# Designing a minibinder for the cyclin-dependent kinases regulatory subunit

The target, a cyclin-dependent kinases regulatory subunit: MYHHYHAFQGRKLTDQERARVLEFQDSIHYSPRYSDDNYEYRHVMLPKAMLKVIPSDYFNSEVGTLRILTEDEWRGLGITQSLGWEHYECHAPEPHILLFKRPLNYEAELRAATAAAQQQQQQQQQQQQQQQQHQTQSISNDMQVPPQIS

The starting design, an 88-residue minibinder: MKRVRLKLYLPPNEKLTHSEVRRILERFFSRFGRVRRVRVRTPDGKIYSLTLSDVDPDDEEQRYDLRLAIYFMLRRYGIRVIEVEVSE

Here is the predicted structure of the unmutated complex.
């Protein structure tokens, strides 16, 4: 899950650059997912005209394809998909295609981590409550034993 | 109902059994449609026939996605697409 505050990783588009690329957002094509034993995959196809408005430093100048983009960078282009996807490969014959992968067990591991955190939080609350009961009971016992008045 | 039939060539590979190749192909294509499998053997090697029943063969975009997904996934296993055929 994305945090409320996040430092942008990579080269951020200017407002003008972003406005130009977002004109194509509704024309971005997302393939169905396909998987092997370890990862699920998806390819995302940008309109070819969109490549003309993407800044040149998003490209690998030797081969003319997009370079590997950070999540912030490809989301800034208007690509919308759930968490966990990683741009992992460029397809040189067709530079408008981005290849994404995500661990097959991503959602299961996220659920397990959330459950473990909740168990740890409950254990810490129980320990704090037990310590507070012991402190309160000790204070009450001290007050039941009359202090020596001088 | 129209179906997309794939004919796939598996190069010789001592590391993968037929059962493992079948499982890989079924997993890869599970999101494209229902996989129905007809195993076809030829004198020249291992050829697998797959049928995807929930793919609309008249949708050019869906067909292109299928060809790309086949290319990107199957090259990892050395599997080559011999033929993509639309049939009823």
């Amino acid at each position: 899950m994305y945090h409320h505050y996040h430092a942008f990783q990579g080269r951020k588009l200017t407002d003008q650059e972003r406005a130009r690329v977002l004109e194509f957002q509704d024309s971005i094509h997302y393939s169905p997912r396909y998987s092997d034993d370890n990862y699920e995959y998806r390819h995302v196809m940008l309109p070819k005209a969109m490549l003309k408005v993407i800044p040149s430093d998003y490209f690998n100048s030797e081969v003319g394809t997009l370079r590997i983009l950070t999540e912030d960078e490809w989301r800034g282009l208007g690509i919308t998909q759930s968490l966990g996807w990683e741009h992992y490969e460029c397809h040189a014959p067709e530079p408008h295609i981005l290849l994404f992968k995500r661990p097959l067990n991503y959602e299961a591991e996220l659920r397990a981590a959330t459950a473990a955190a909740q168990q740890q939080q409950q254990q810490q609350q129980q320990q704090q409550q037990q310590q507070q009961q012991h402190q309160t009971q000790s204070i009450s016992n001290d007050m039941q034993v009359p202090p020596q008045i001088s | 109902m129209k179906r997309v039939r794939l004919k796939l060539y598996l190069p010789p590979n001592e590391k993968l059994t037929h059962s493992e190749v079948r499982r890989i192909l079924e997993r890869f294509f599970s999101r494209f449609g229902r996989v129905r499998r007809v195993r076809v053997r030829t004198p020249d090697g291992k050829i697998y026939s797959l049928t995807l029943s929930d793919v609309d063969p008249d949708d050019e975009e869906q067909r292109y996605d299928l060809r790309l997904a086949i290319y990107f996934m199957l090259r990892r296993y050395g599997i080559r697409v011999i033929e993509v055929e639309v049939s009823e």

The site combines target strand residues, including Y41, H43, M45, I97 and L99, with loop residues, notably H29, the stretch from S31 to D37, H91 and E94. The binder lays its second helix across this surface, flanked by its first helix and a loop.

All structures and binding outcomes here are computed, not measured. Each candidate is built on the baseline, the best design so far, and compared with it.

## The second helix and its neighbors

If A69L is made, binding is predicted to be far poorer. Binder A69 rests against target Y34, whereas the leucine variant has no reliable bound arrangement. The branched side chain probably needs more room than this contact allows.

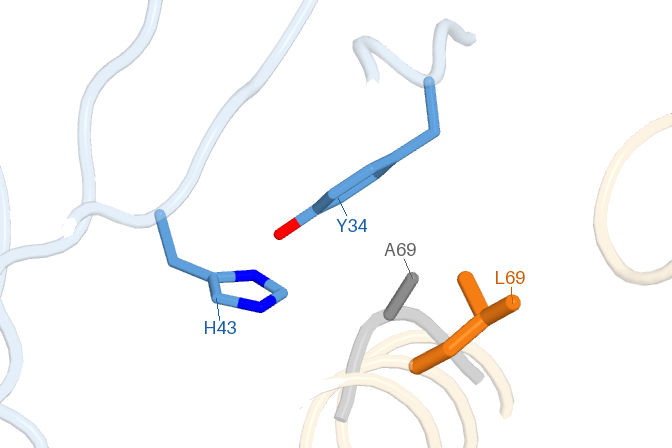
Binder mutation A69L near target Y34 and H43, with the old side chain gray, the new one orange and target residues blue. Each close-up shows one of several predicted models, with close polar atoms joined by dashes; a bond that most other predictions lack is treated as absent in the text.

With F28Y and Y71L together, computed affinity declines sharply. Binder F28, in the first helix, grazes target Y34 and S35, while Y71, in the second, lies against target H91. One mutation adds a hydroxyl and the other removes an aromatic ring. The model cannot place the variant with confidence, and neither mutation can be blamed alone.

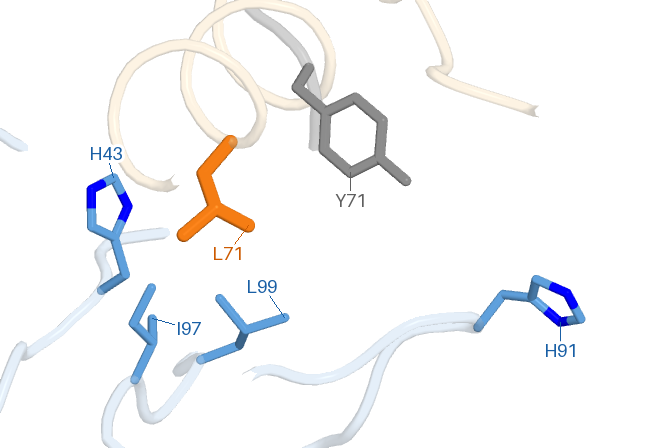
Y71L near target H43, H91, I97 and L99.

M73I is predicted to be strongly unfavorable. The methionine reaches from the second helix to target D36, and with isoleucine no dependable complex emerges. A shorter side chain that branches beside the backbone may lack the reach and flexibility needed here.

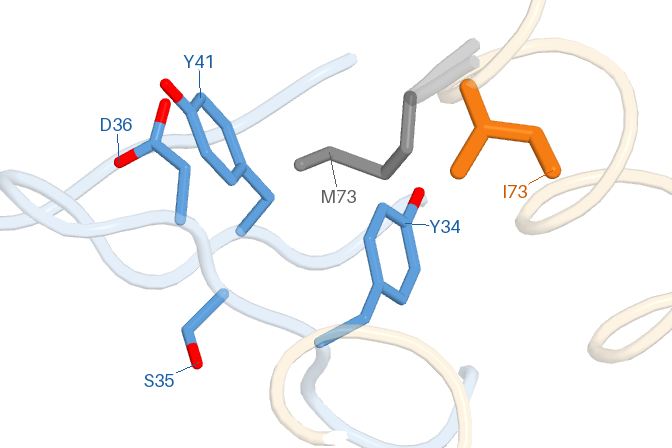
M73I, laid onto the earlier design's pose, near target Y34, S35, D36 and Y41.

For D65N, predicted affinity is severely compromised. Binder D65, in the second helix, hydrogen bonds to target H29 and H43 and fits against S31 and P32. Asparagine is nearly the same size, yet the docking becomes uncertain. This suggests that the histidines favor a carboxylate, with its negative charge and accepting oxygens.

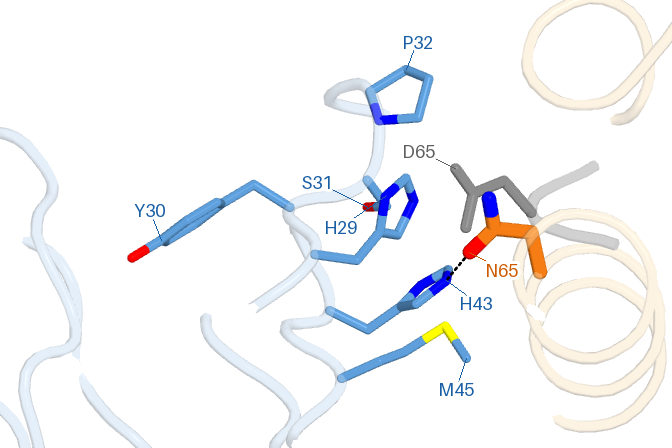
D65N near target H29, S31, P32 and H43.

E61Q is expected to leave the binder holding the target more tightly. A helical turn before D65, glutamate and glutamine both touch target H29 and hydrogen bond to it. The charge appears dispensable here, although the unchanged contacts do not explain the gain. Q61 enters the baseline.

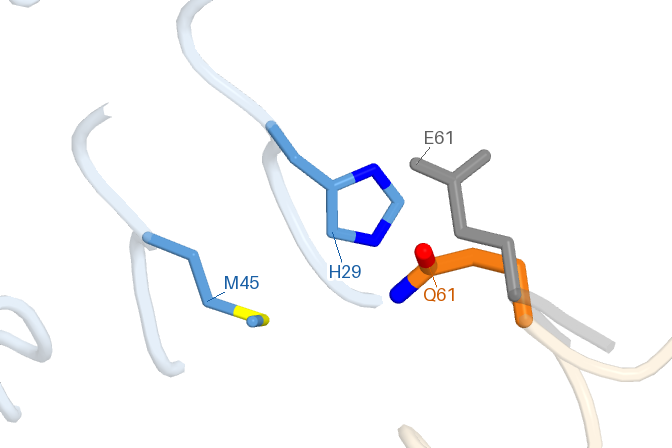
E61Q near target H29 and M45.

## The first helix, the loops and nearby positions

The predicted effect of F32L is strongly negative. From a binder loop, F32 covers target P32 and Y34, while the leucine variant finds no convincing fit. Flat aromatic rings pack well against proline and tyrosine, and leucine probably cannot supply an equivalent surface.

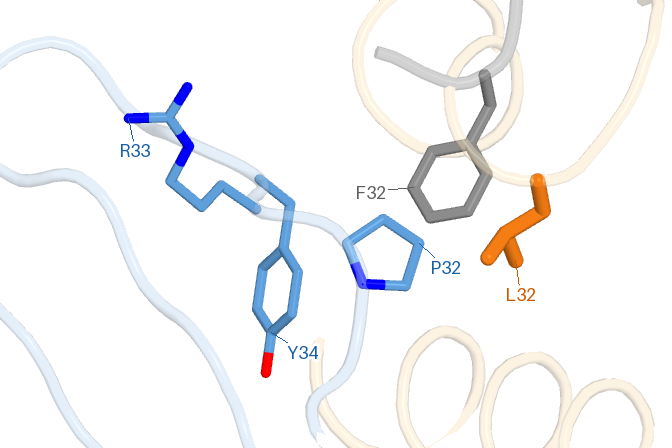
F32L near target P32, R33 and Y34.

If T42S and Q62E are made together, modelled binding is better. Neither position, one in a loop and one in the second helix, steadily touches the target before or after. Elsewhere, binder R31 loses its contact with target R33, which may relieve repulsion between positive charges. The credit cannot be divided, and both mutations are carried forward.

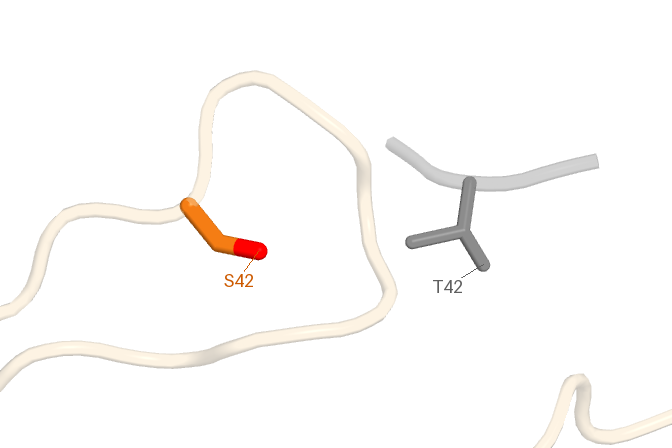
T42S, with the old binder laid onto the new pose and no target residue close enough to draw.

In silico, the variant carrying G33A and F72E falls far below the baseline in affinity. Binder G33, in a loop, forms a backbone hydrogen bond with target R33, and F72, in the second helix, lies on target H43, H91 and L99. The variant has no trustworthy placement. Putting a charge on this partly hydrophobic patch is plausibly costly, but losing glycine's flexibility could also contribute.

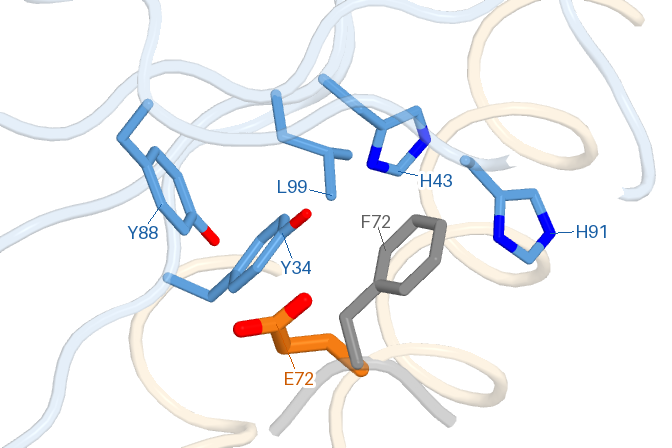
F72E, laid onto the earlier design's pose, near target H43, H91 and L99.

I24L is predicted to be favorable. Neither side chain makes steady contact with the target, so leucine may act by adjusting how the first helix sits. Binder F28 gains a backbone hydrogen bond to target S35, and binder R27 now touches target D36, although binder L68 loses contact with target I97. L24 joins the baseline.

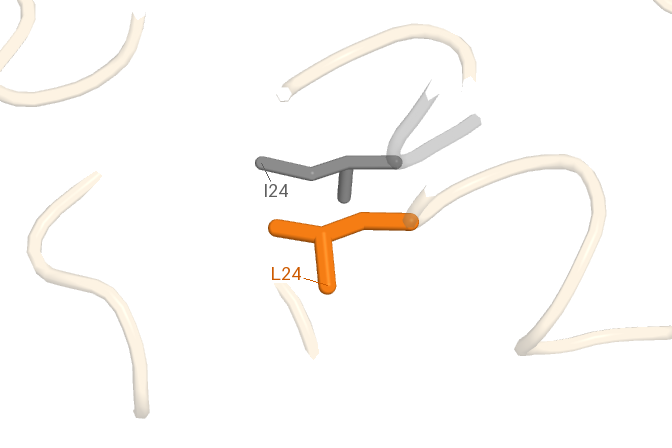
I24L, with no target residue close enough to draw.

For G33D, computed affinity is compromised. In this baseline the glycine only brushes target P32 and R33. The aspartate variant makes a backbone hydrogen bond to target R33 and gains a salt bridge from binder R31 to target D37. However, binder R27 leaves target D36, binder F32 leaves target P32, and binder F28 loses its bond to target S35. A side chain here seems to unsettle the surrounding fit.

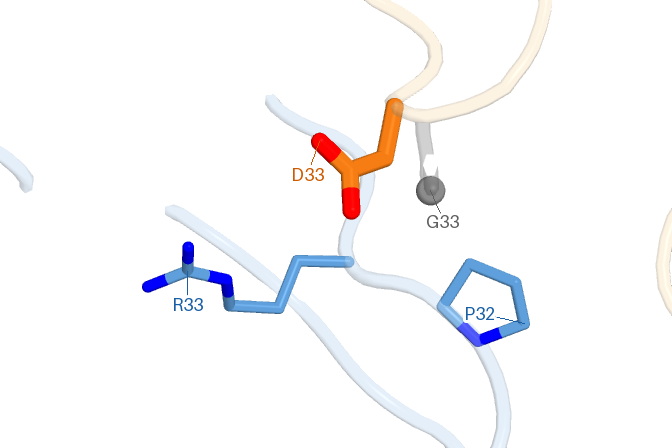
G33D near target P32 and R33.

## Along the face of the second helix

D65E is expected to leave the binder holding the target far less tightly. Glutamate keeps the charge and the hydrogen bond to target H29, but loses target H43 and P32. The backbone bond from binder F28 to target S35 also disappears. Together with D65N, this suggests that both length and charge matter.

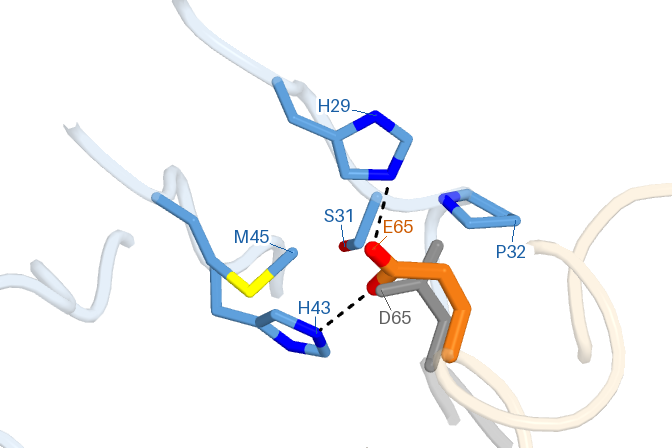
D65E near target H29, S31, P32 and H43.

The predicted effect of A69M is negative. Methionine still touches target Y34, but binder R27 loses its packing against target D36, and binder F28 its bond to target S35. A flexible chain may be easier to accommodate than leucine, yet both results point to a space best suited to a small residue.

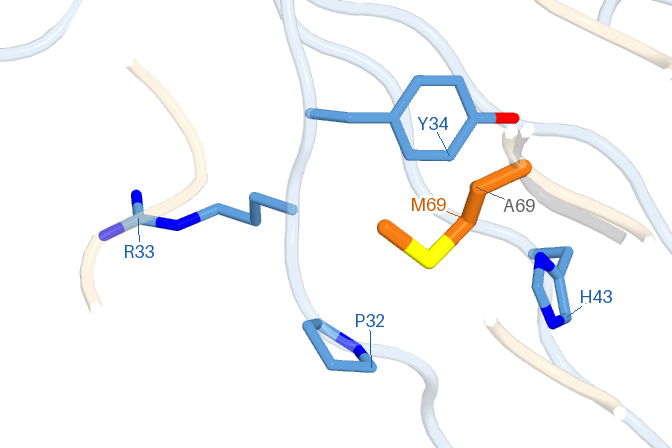
A69M near target P32, Y34 and H43.

If R75T is made, binding is predicted to be comparable. The arginine forms a salt bridge with target E89 and a hydrogen bond with target H91, whereas threonine merely skims H91. Binder Y64 and Y71 also lose interactions with target E94 and H91, respectively, while binder Y77 gains contact with target D36. The salt bridge apparently adds little overall, perhaps because water competes for such charges. The baseline keeps R75.

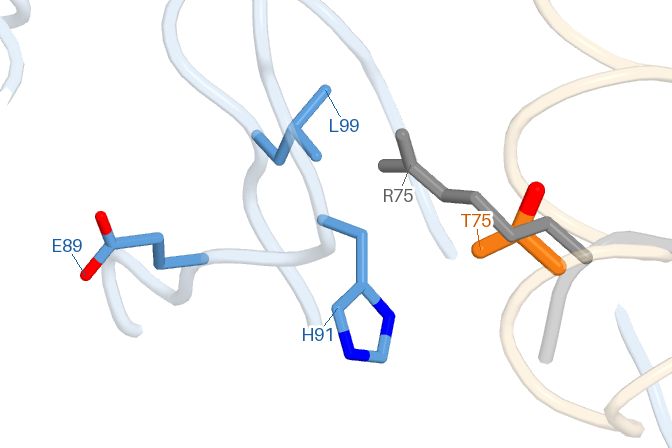
R75T near target E89, H91 and L99.

## The periphery and the histidine patch

In silico, the R27N variant's affinity improves over the baseline. This first-helix arginine forms a salt bridge with target D37, and both touches target D36 and bonds to its backbone. Asparagine only grazes target S35 and D37, while binder Y77 gains contact with D36. The shorter side chain may let the neighboring surfaces settle together, though the contacts explain the gain only partly. N27 is retained.

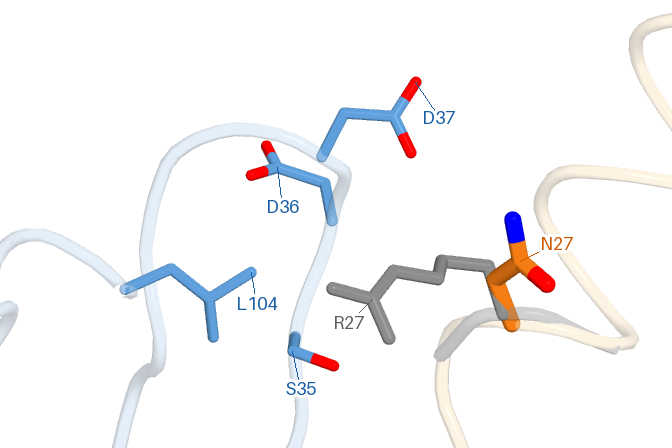
R27N near target S35, D36 and D37.

K15R is predicted to have essentially no effect. The mutation preserves a positive charge in a binder loop, and neither residue steadily contacts the target. The baseline keeps K15.

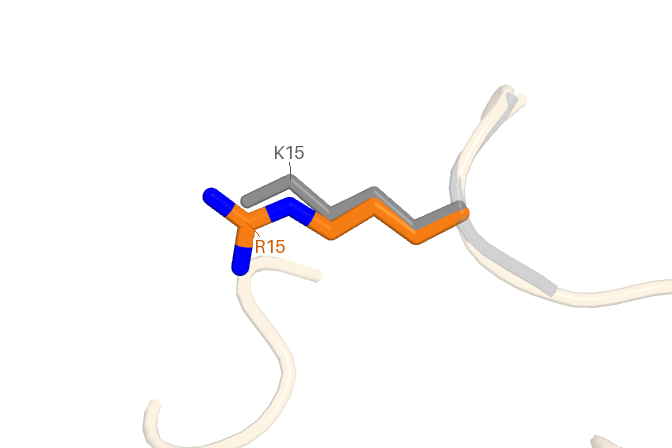
K15R, with no target residue close enough to draw.

For D65K, modelled affinity is severely compromised, and the complex can no longer be placed reliably. Lysine is longer than aspartate, carries the opposite charge and cannot accept hydrogen bonds from target H29 and H43 when protonated. Like the other mutations here, it points to a need for a short acidic side chain.

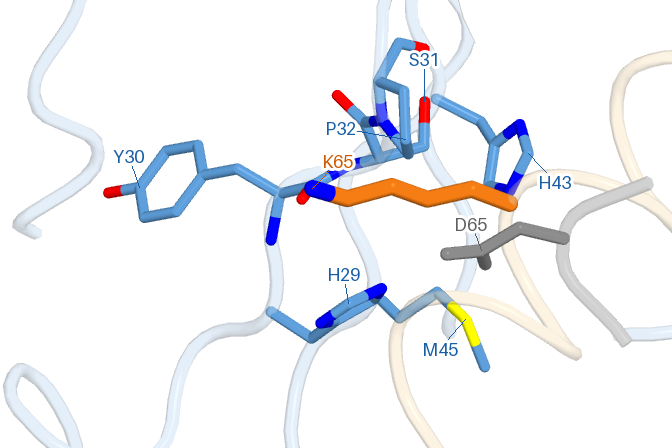
D65K, laid onto the earlier design's pose, near target H29, S31, P32 and H43.

I47S is expected to leave the binder holding the target less tightly. This position in the binder's third strand has no steady target contact with either residue, so the interface offers no explanation. Replacing a hydrophobic, strand-favoring residue with serine may weaken the binder's own fold.

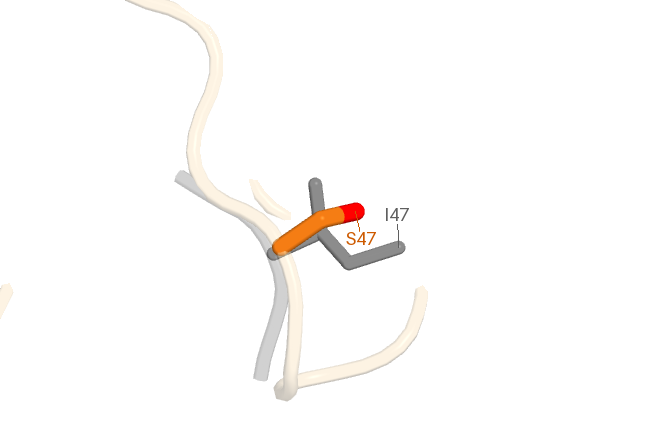
I47S, with no target residue close enough to draw.

The predicted effect of L68A is strongly negative. Like leucine, alanine touches target H43 from the second helix, but the binder shifts. Binder F28 gains contact with target Y34, and binder Y64 forms new interactions with target K48 and E94. Lost are the salt bridge from binder R23 to target D37, the bond from binder F28 to target S35, and the packing of binder F32 on target P32. Leucine's bulk probably helps seat the helix.

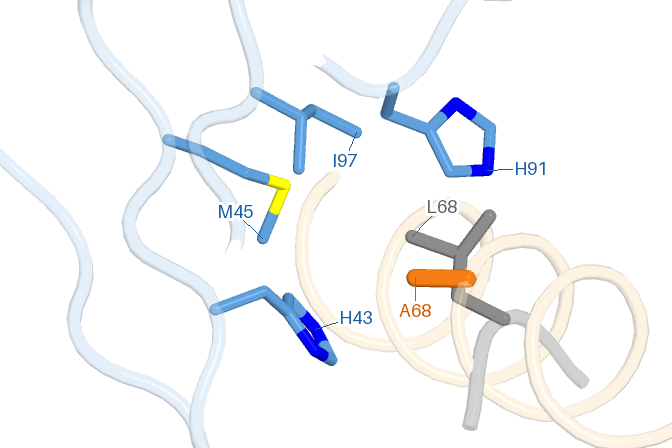
L68A near target H43, M45, H91 and I97.

## What the target wants from a binder

The best design carries I24L, R27N, T42S, E61Q and Q62E. It is predicted to bind far better than the start, with a confidently modelled interface.

Its sequence is: MKRVRLKLYLPPNEKLTHSEVRRLLENFFSRFGRVRRVRVRSPDGKIYSLTLSDVDPDDEQERYDLRLAIYFMLRRYGIRVIEVEVSE

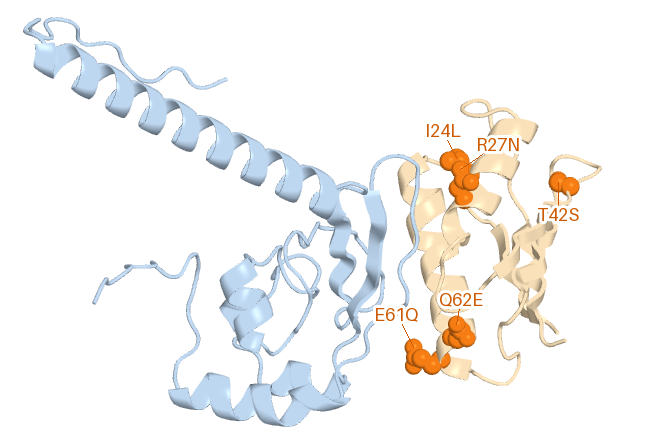
The whole final complex, with the target pale blue, the binder pale orange and side chains that differ from the start as orange spheres.

The predictions favor a closely fitted second helix. The binder needs aspartate at 65 for target H29 and H43, a bulky hydrophobic residue at 68 against target H43, a small one at 69 against target Y34, and flexible methionine at 73 against target Y34 to D36 and Y41. An aromatic ring at 32 suits target P32 and Y34. Binder F72 covers target H43, I97 and L99 and appears worth keeping, although it was never changed alone.

Around this center, the predictions favor glutamine at 61, leucine at 24, asparagine at 27, glycine at 33, isoleucine at 47 and the S42 and E62 pair. Binder R23, F28, Y64, R76 and Y77 complete the modelled interface, while the salt bridges from positions 27 and 75 appear dispensable. The changes to avoid are altering the length or charge at 65, enlarging 69, shrinking 68, branching 73 near the backbone and removing the ring at 32.